# Side chains at the interface of a minibinder with ribonuclease VapC

Target, ribonuclease VapC from Pseudomonadota: MIVDASVWVARFLVLDRHHDVAKACITALLEQEFRLVIPVLAWPEVSGAIARRTGTPRDGHDAVDIIRALRWIESVPLDAALAHEAAKIAGSRRLRGADAVYVALAVTRRAPLITLDSEMLERAREITEVLTPDQWLQSH

Starting binder, 90 residues: GREELVKEFEELAKEYDRNMKRFKRVRDELRRTGSKAVPKELKQIISELMDTVMAQSMAMSTIEELGLDDIKELFLRQYEELLRELRNLR

The site is mostly helical. On the target, Phe12 and Ile66 form a hydrophobic center, with Leu30, Ala69, Leu70 and Trp72 offering further nonpolar surface. Around them lie the target's basic Arg11, Lys23, Arg58 and Arg71 and its acidic Glu31, Glu33, Asp59, Asp62 and Asp65. The binder lays helix 2 across this surface, with Met50 and Met54 at the center and helix 3 alongside.

All structures and changes in binding described here are computed, and none is measured. Each variant makes several substitutions in the parent, the best binder up to that point, so explanations involving any one of them are inferences.

## Helix 3 and the end of helix 2

Variant 1 combines Ser61→Glu, Phe75→Asn and Arg87→Gln, with essentially no predicted consequence for complex formation. Binder position 61 still only grazes the target's Thr56, Asn75 gives up faint contacts with the target's Arg58 and Asp62, and Gln87 rests on the target's Ala69 as the arginine did. The binder's Glu64 also loses its salt bridge to Arg58, which seems tolerable in this setting. The parent stays.

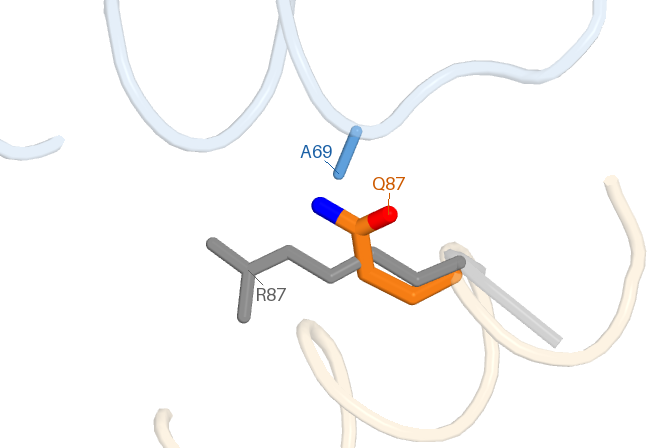
Arg87→Gln beside the target's Ala69, with the old side chain gray, the new one orange and the target's residues blue. In every panel, a dashed line is a polar contact in that particular model; the discussion ignores those that don't recur across predictions.

Variant 2, with Glu64→Lys, Leu83→Lys and Leu89→Val, is predicted to bind more loosely than the parent. Lys64 cannot replace the salt bridge to the target's Arg58. Lys83 pairs with the target's Asp65 but leaves Ile66, trading hydrophobic contact for an ion pair that, if exposed to water, may be worth less. Val89 settles against the target's Arg71 and Trp72 and forms a backbone hydrogen bond to Arg71, apparently without making up the difference.

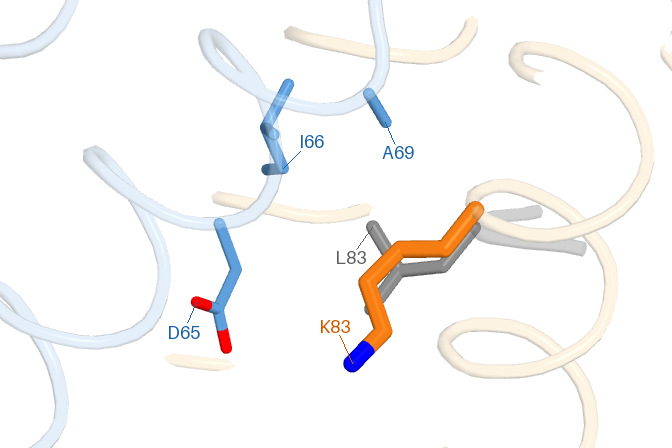
Leu83→Lys with the target's Asp65, Ile66 and Ala69.

## The charged rim

With Lys43→Tyr, Gln44→Glu and Asp51→Asn, the binder's modelled hold on the target loosens in variant 3. Tyr43 still lies against the target's Leu30, Glu31 and Trp72, but lacks the lysine's salt bridge to Glu33 and hydrogen bond to the Leu30 backbone. Glu44 puts a negative charge beside Glu31, where glutamine made a hydrogen bond. Asn51 reduces salt bridges with the target's Arg11 and Lys23 to hydrogen bonding with Arg11. Each substitution worsens the charge match, so any could contribute.

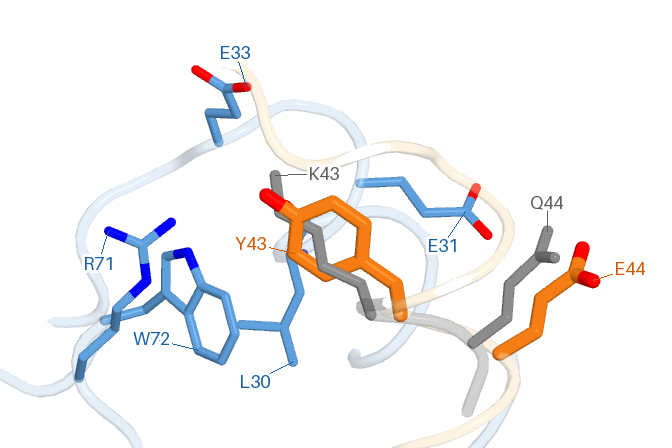
Lys43→Tyr and Gln44→Glu near the target's Leu30, Glu31, Glu33 and Trp72.

Variant 4 introduces Ser57→His, Met60→Asp and Arg90→Tyr, and the computed effect on complex formation is a loss. His57 keeps the serine's hydrogen bond to the target's Asp62 and leans on Asp59. Asp60 replaces packing against the target's Arg58 with a salt bridge, but sits close to the like-charged Asp59. Tyr90, like the arginine, hardly reaches the target's Arg71. The binder's Met54 also loses contact with the target's Asp62 and Ile66, so changes at the rim may be disturbing the center.

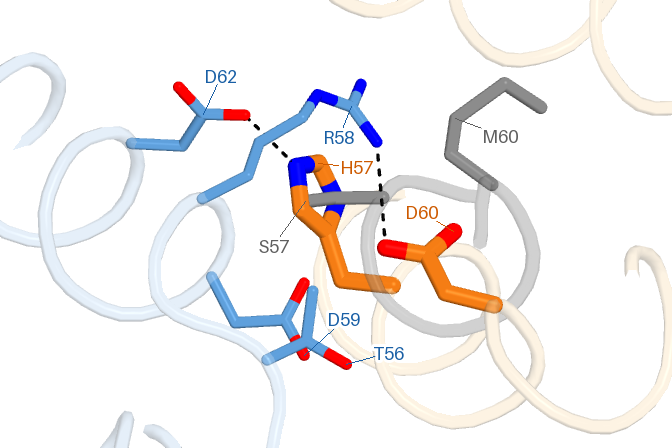
Ser57→His and Met60→Asp around the target's Arg58, Asp59 and Asp62.

Variant 5 carries Pro39→Arg, Phe75→Tyr and Tyr79→Lys, and is predicted to bind more tightly. Arg39 forms a salt bridge with the target's Glu33, where proline made no steady contact. Tyr75 lies against the target's Arg58, and its added hydroxyl allows a hydrogen bond to Asp62. Lys79 exchanges the tyrosine's packing, and its hydrogen bonds to the target's Asp62 and Asp65, for a salt bridge to Asp62.

The binder's Lys43 loses its bonds to Glu33 and the Leu30 backbone, and its Met58 eases away from the target's Asp59. Better pairing with the target's acidic side chains plausibly outweighs this. All three substitutions pass into the new parent.

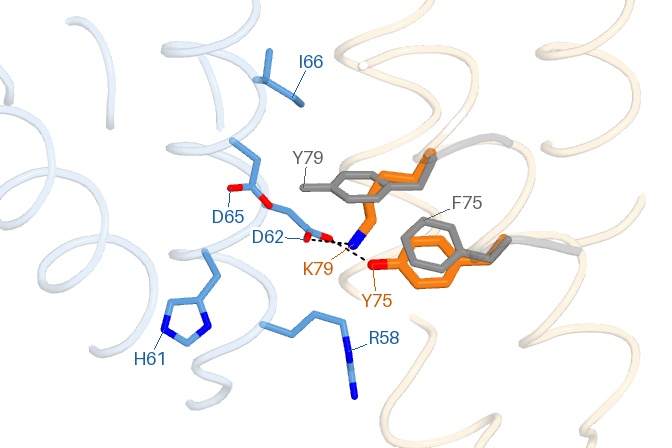
Tyr79→Lys and Phe75→Tyr beside the target's Arg58, Asp62, Asp65 and Ile66.

## The hydrophobic center and its flanks

With Leu83→Ala, Leu86→Tyr and Arg87→Lys in variant 6, the predicted hold loosens sharply. Ala83 is too short to cover the target's Asp65 and Ile66 and only brushes Ala69. Tyr86 keeps the leucine's contacts with the target's Ala69 and Leu70, while Lys87 trades Ala69 for a backbone hydrogen bond to Arg71. Although the binder's Val53 now reaches Ile66 and its Lys79 pairs with Asp65, this result and variant 2 both suggest that Leu83 supplies useful packing.

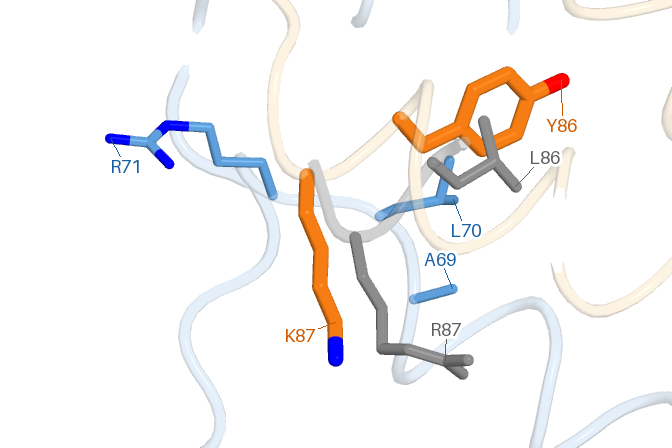
Leu86→Tyr and Arg87→Lys along the target's Ala69, Leu70 and Arg71.

Variant 7 makes Met50→Trp, Met58→Ile and Arg87→Gln, for a large predicted loss in complex formation. Trp50 keeps the methionine's contacts with the target's Phe12 and Ile66 and adds Trp8 and Leu70. Yet the binder's Ser47 loses its hydrogen bond to the target's Thr27, and its Lys43 leaves Glu31, as though the rigid ring shifts helix 2. Ile58 retains only a faint contact with the target's Asp59. Gln87 drifts from Ala69, but that substitution also appears in the neutral variant 1, making the other two likelier causes.

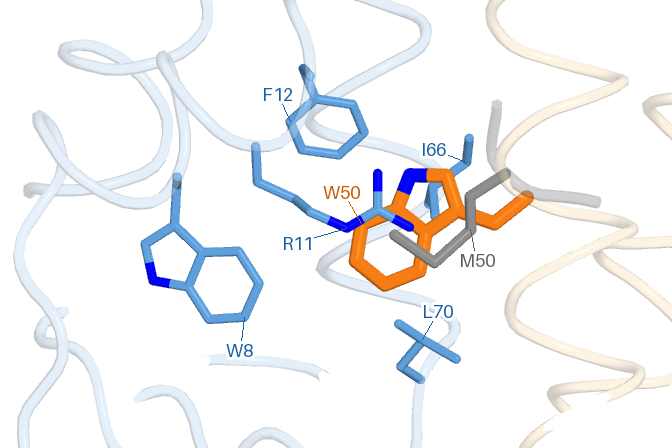
Met50→Trp among the target's Trp8, Phe12, Ile66 and Leu70.

Variant 8, bearing Met58→Thr, Ser61→Asn and Glu64→Lys, is expected to bind far more loosely. Thr58 withdraws from the target's Phe12, Leu13 and Thr54, which methionine touched lightly, and Lys64 again forfeits the salt bridge to the target's Arg58. Asn61 gains hydrogen bonds to the target's Thr56, Arg58 and Asp59, but such bonds often do little more than replace those to water. As in variant 7, a shorter, β-branched side chain at binder position 58 may fill its space poorly.

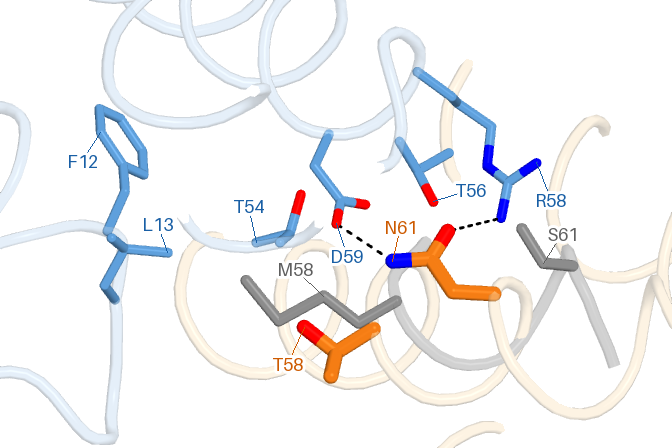
Ser61→Asn and Met58→Thr near the target's Leu13, Thr54, Thr56, Arg58 and Asp59.

With Lys79→Thr, Leu89→Phe and Arg90→Tyr, the modelled hold of variant 9 is much weaker. Thr79 makes no steady target contact, so the salt bridge to the target's Asp62 disappears. Phe89 lies against the target's Trp72 as leucine did, and Tyr90 replaces a like-charge approach to Arg71 with packing. Those two changes look harmless, which points to the loss of Lys79.

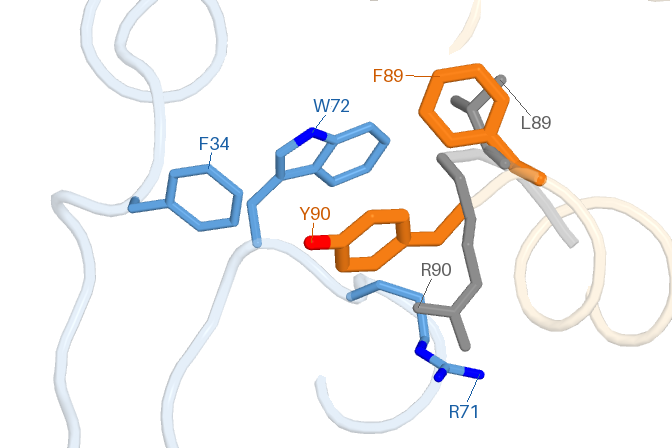
Arg90→Tyr and Leu89→Phe by the target's Phe34, Arg71 and Trp72.

Variant 10 joins Arg39→Leu, Lys43→Asn and Met54→Ser, and the computed cost to complex formation is large. Leu39 touches the target's Glu33 but cannot form a salt bridge. Asn43 hydrogen-bonds to the target's Leu30 backbone but no longer reaches Glu31. Ser54 abandons the methionine's broad contact with the target's Phe12, Asp59, Asp62, Ala63 and Ile66, only skimming Phe12 and Ile66. A gap at the hydrophobic center is probably the heaviest penalty.

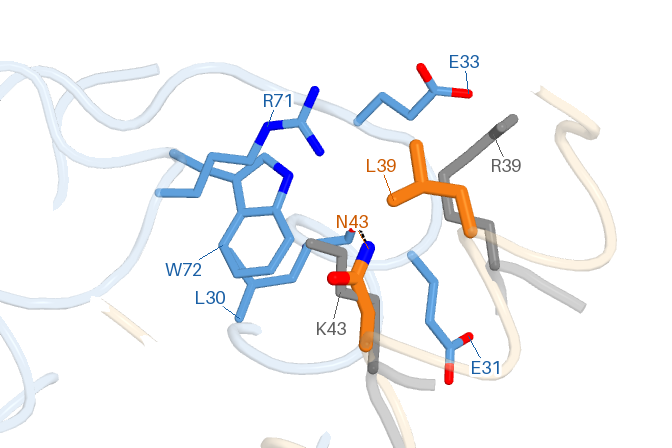
Lys43→Asn and Arg39→Leu with the target's Leu30, Glu31, Glu33 and Trp72.

## The patch around Arg11

Variant 11, with Ser47→Asp, Asp51→Ala and Met60→Pro, is predicted to bind much more loosely. The complex cannot be modelled with confidence, so the new contacts are unknown. In the parent, Ser47 hydrogen-bonds to the target's Arg11 and Thr27, Asp51 pairs with Arg11 and Lys23, and Met60 rests on Arg58. Alanine cannot make those salt bridges, and proline is likely to distort helix 2.

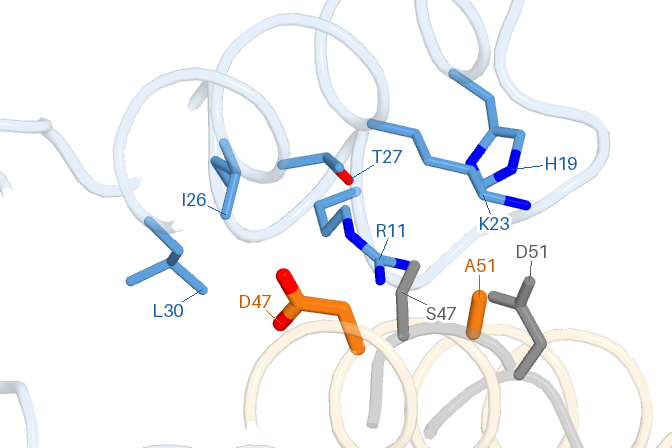
Ser47→Asp and Asp51→Ala with the target's Arg11, Lys23 and Thr27.

With Ser47→Glu, Lys79→Tyr and Arg90→Glu, the predicted hold slackens in variant 12. Glu47 forms a salt bridge to the target's Arg11, keeps a hydrogen bond to Thr27 and touches Leu30, but lacks the serine's backbone hydrogen bond to Arg11. Tyr79 returns to hydrogen bonding with the target's Asp62 and Asp65 in place of the salt bridge, and the binder's Tyr75 slips off the target's Arg58. Glu90 makes little contact. Position 47 may suit a small residue, or the reversion at 79 may be responsible.

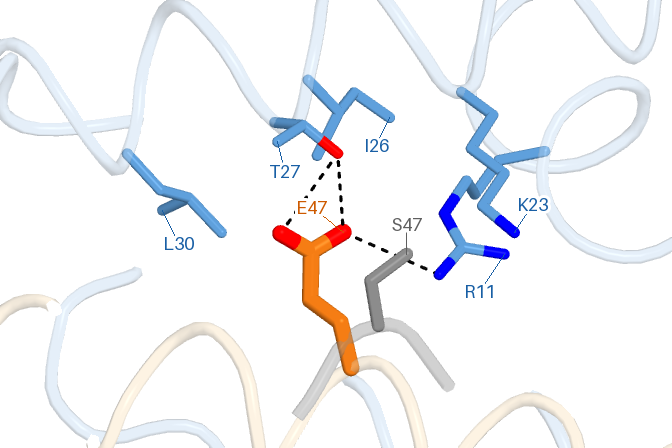
Ser47→Glu next to the target's Arg11, Thr27 and Leu30.

## The surface from Leu13 to Arg58, and the binder's tail

Variant 13 brings Met58→Phe, Ser61→Lys and Arg90→Asp, and the predicted consequence for complex formation is a gain. Phe58 sits firmly against the target's Leu13, Thr54 and Asp59, which methionine only brushed. The ring plausibly fills space that isoleucine and threonine leave open. Lys61 stays at the fringe of the target's Thr56 and Arg58. Asp90 scarcely meets the target's Arg71 but removes a like charge beside it, and the binder's Lys43 regains its hydrogen bond to the Leu30 backbone. This variant becomes the parent.

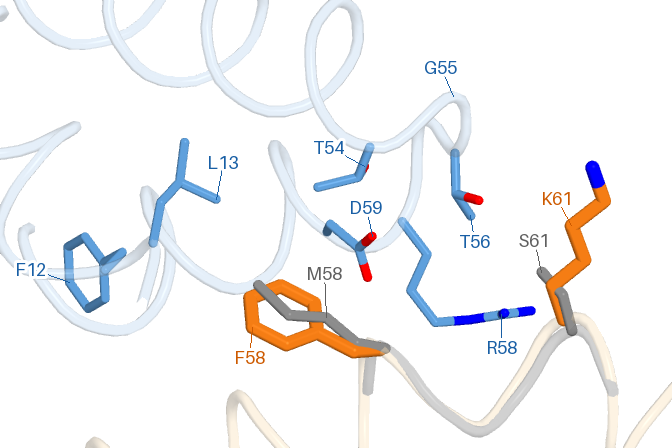
Met58→Phe and Ser61→Lys with the target's Leu13, Thr54, Thr56, Arg58 and Asp59.

Variant 14, carrying Ser57→Ile, Met60→Ala and Glu64→Gln, is expected to bind less tightly. Ile57 touches the target's Asp59 and Asp62 but cannot hydrogen-bond to them as serine does. Ala60 and Gln64 both lose the target's Arg58, as does the binder's Tyr75. Leaving these charged target residues with fewer partners probably explains the decline.

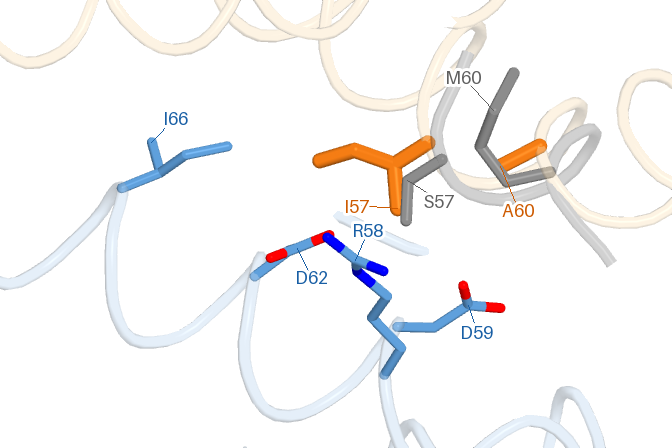
Ser57→Ile and Met60→Ala near the target's Arg58, Asp59 and Asp62.

With Met60→Leu, Glu64→Arg and Leu89→Gly, the computed hold of variant 15 loosens greatly. Leu60 preserves packing against the target's Arg58, but Arg64 turns the salt bridge there into a likely repulsion, and the binder's Tyr75 again lets go. Gly89 keeps the backbone hydrogen bond to the target's Arg71 but has no side chain to cover Trp72. Both ends of the interface therefore seem to suffer.

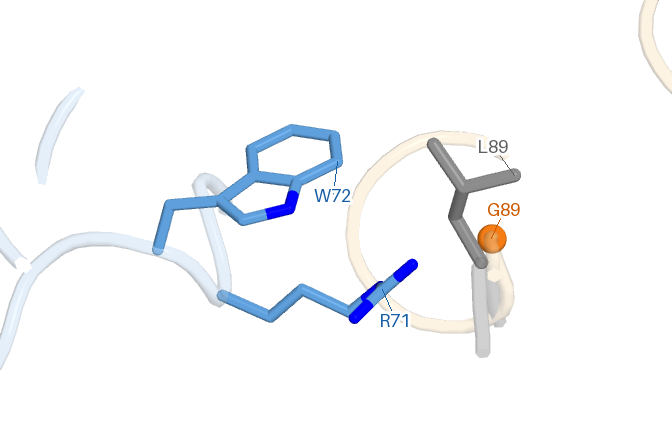
Leu89→Gly beside the target's Arg71 and Trp72.

Variant 16 applies Met54→Ala, Met60→Arg and Arg87→Ala, with a large predicted loss in complex formation. No reliable arrangement emerges, leaving only the parent's contacts to reason from. Ala54 would vacate the space against the target's Phe12 and Ile66, echoing variant 10. Arg60 would bring positive charge to the target's Arg58, and Ala87 would offer less surface to Ala69.

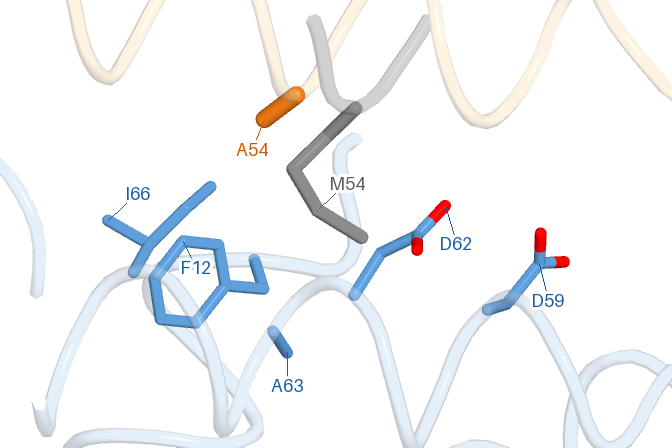
Met54→Ala with the target's Phe12, Asp62, Ala63 and Ile66.

## The whole interface

The best design is variant 13, which is predicted to bind better than the start and has a confidently modelled interface. It carries Pro39→Arg, Met58→Phe, Ser61→Lys, Phe75→Tyr, Tyr79→Lys and Arg90→Asp. The Arg39 salt bridge of variant 5 is not among its steady contacts, so that residue's value is uncertain.

Final binder: GREELVKEFEELAKEYDRNMKRFKRVRDELRRTGSKAVRKELKQIISELMDTVMAQSFAMKTIEELGLDDIKELYLRQKEELLRELRNLD

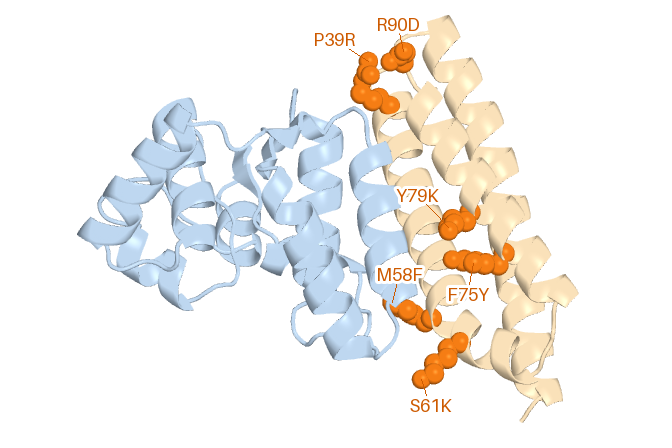
The final complex, with the target pale blue, the binder pale orange and the side chains that differ from the start as orange spheres.

## What VapC wants from a binder

The predictions favor a well-filled hydrophobic center: flexible methionines at binder positions 50 and 54 over the target's Phe12 and Ile66, and phenylalanine at 58 against Leu13 and Thr54. Binder leucines at 83, 86 and 89, with Ile46, cover the target's surface from Ile66 to Trp72.

At the rim, they favor matched polar partners. The binder's Ser47 and Asp51 serve the target's Arg11, its Lys43 and Gln44 face Glu31, and its Ser57, Tyr75 and Lys79 converge on Asp62. The binder's Met60 and Glu64 flank the target's Arg58, although one variant loses the Glu64 salt bridge without predicted harm.

The predictions disfavor small residues at binder positions 54, 58 and 83, tryptophan at 50, proline within helix 2, positive charge at 60 or 64, and negative charge at 44. These preferences all come from grouped substitutions. Across them, added contacts often fail to improve predicted binding when existing packing or charge pairing is given up.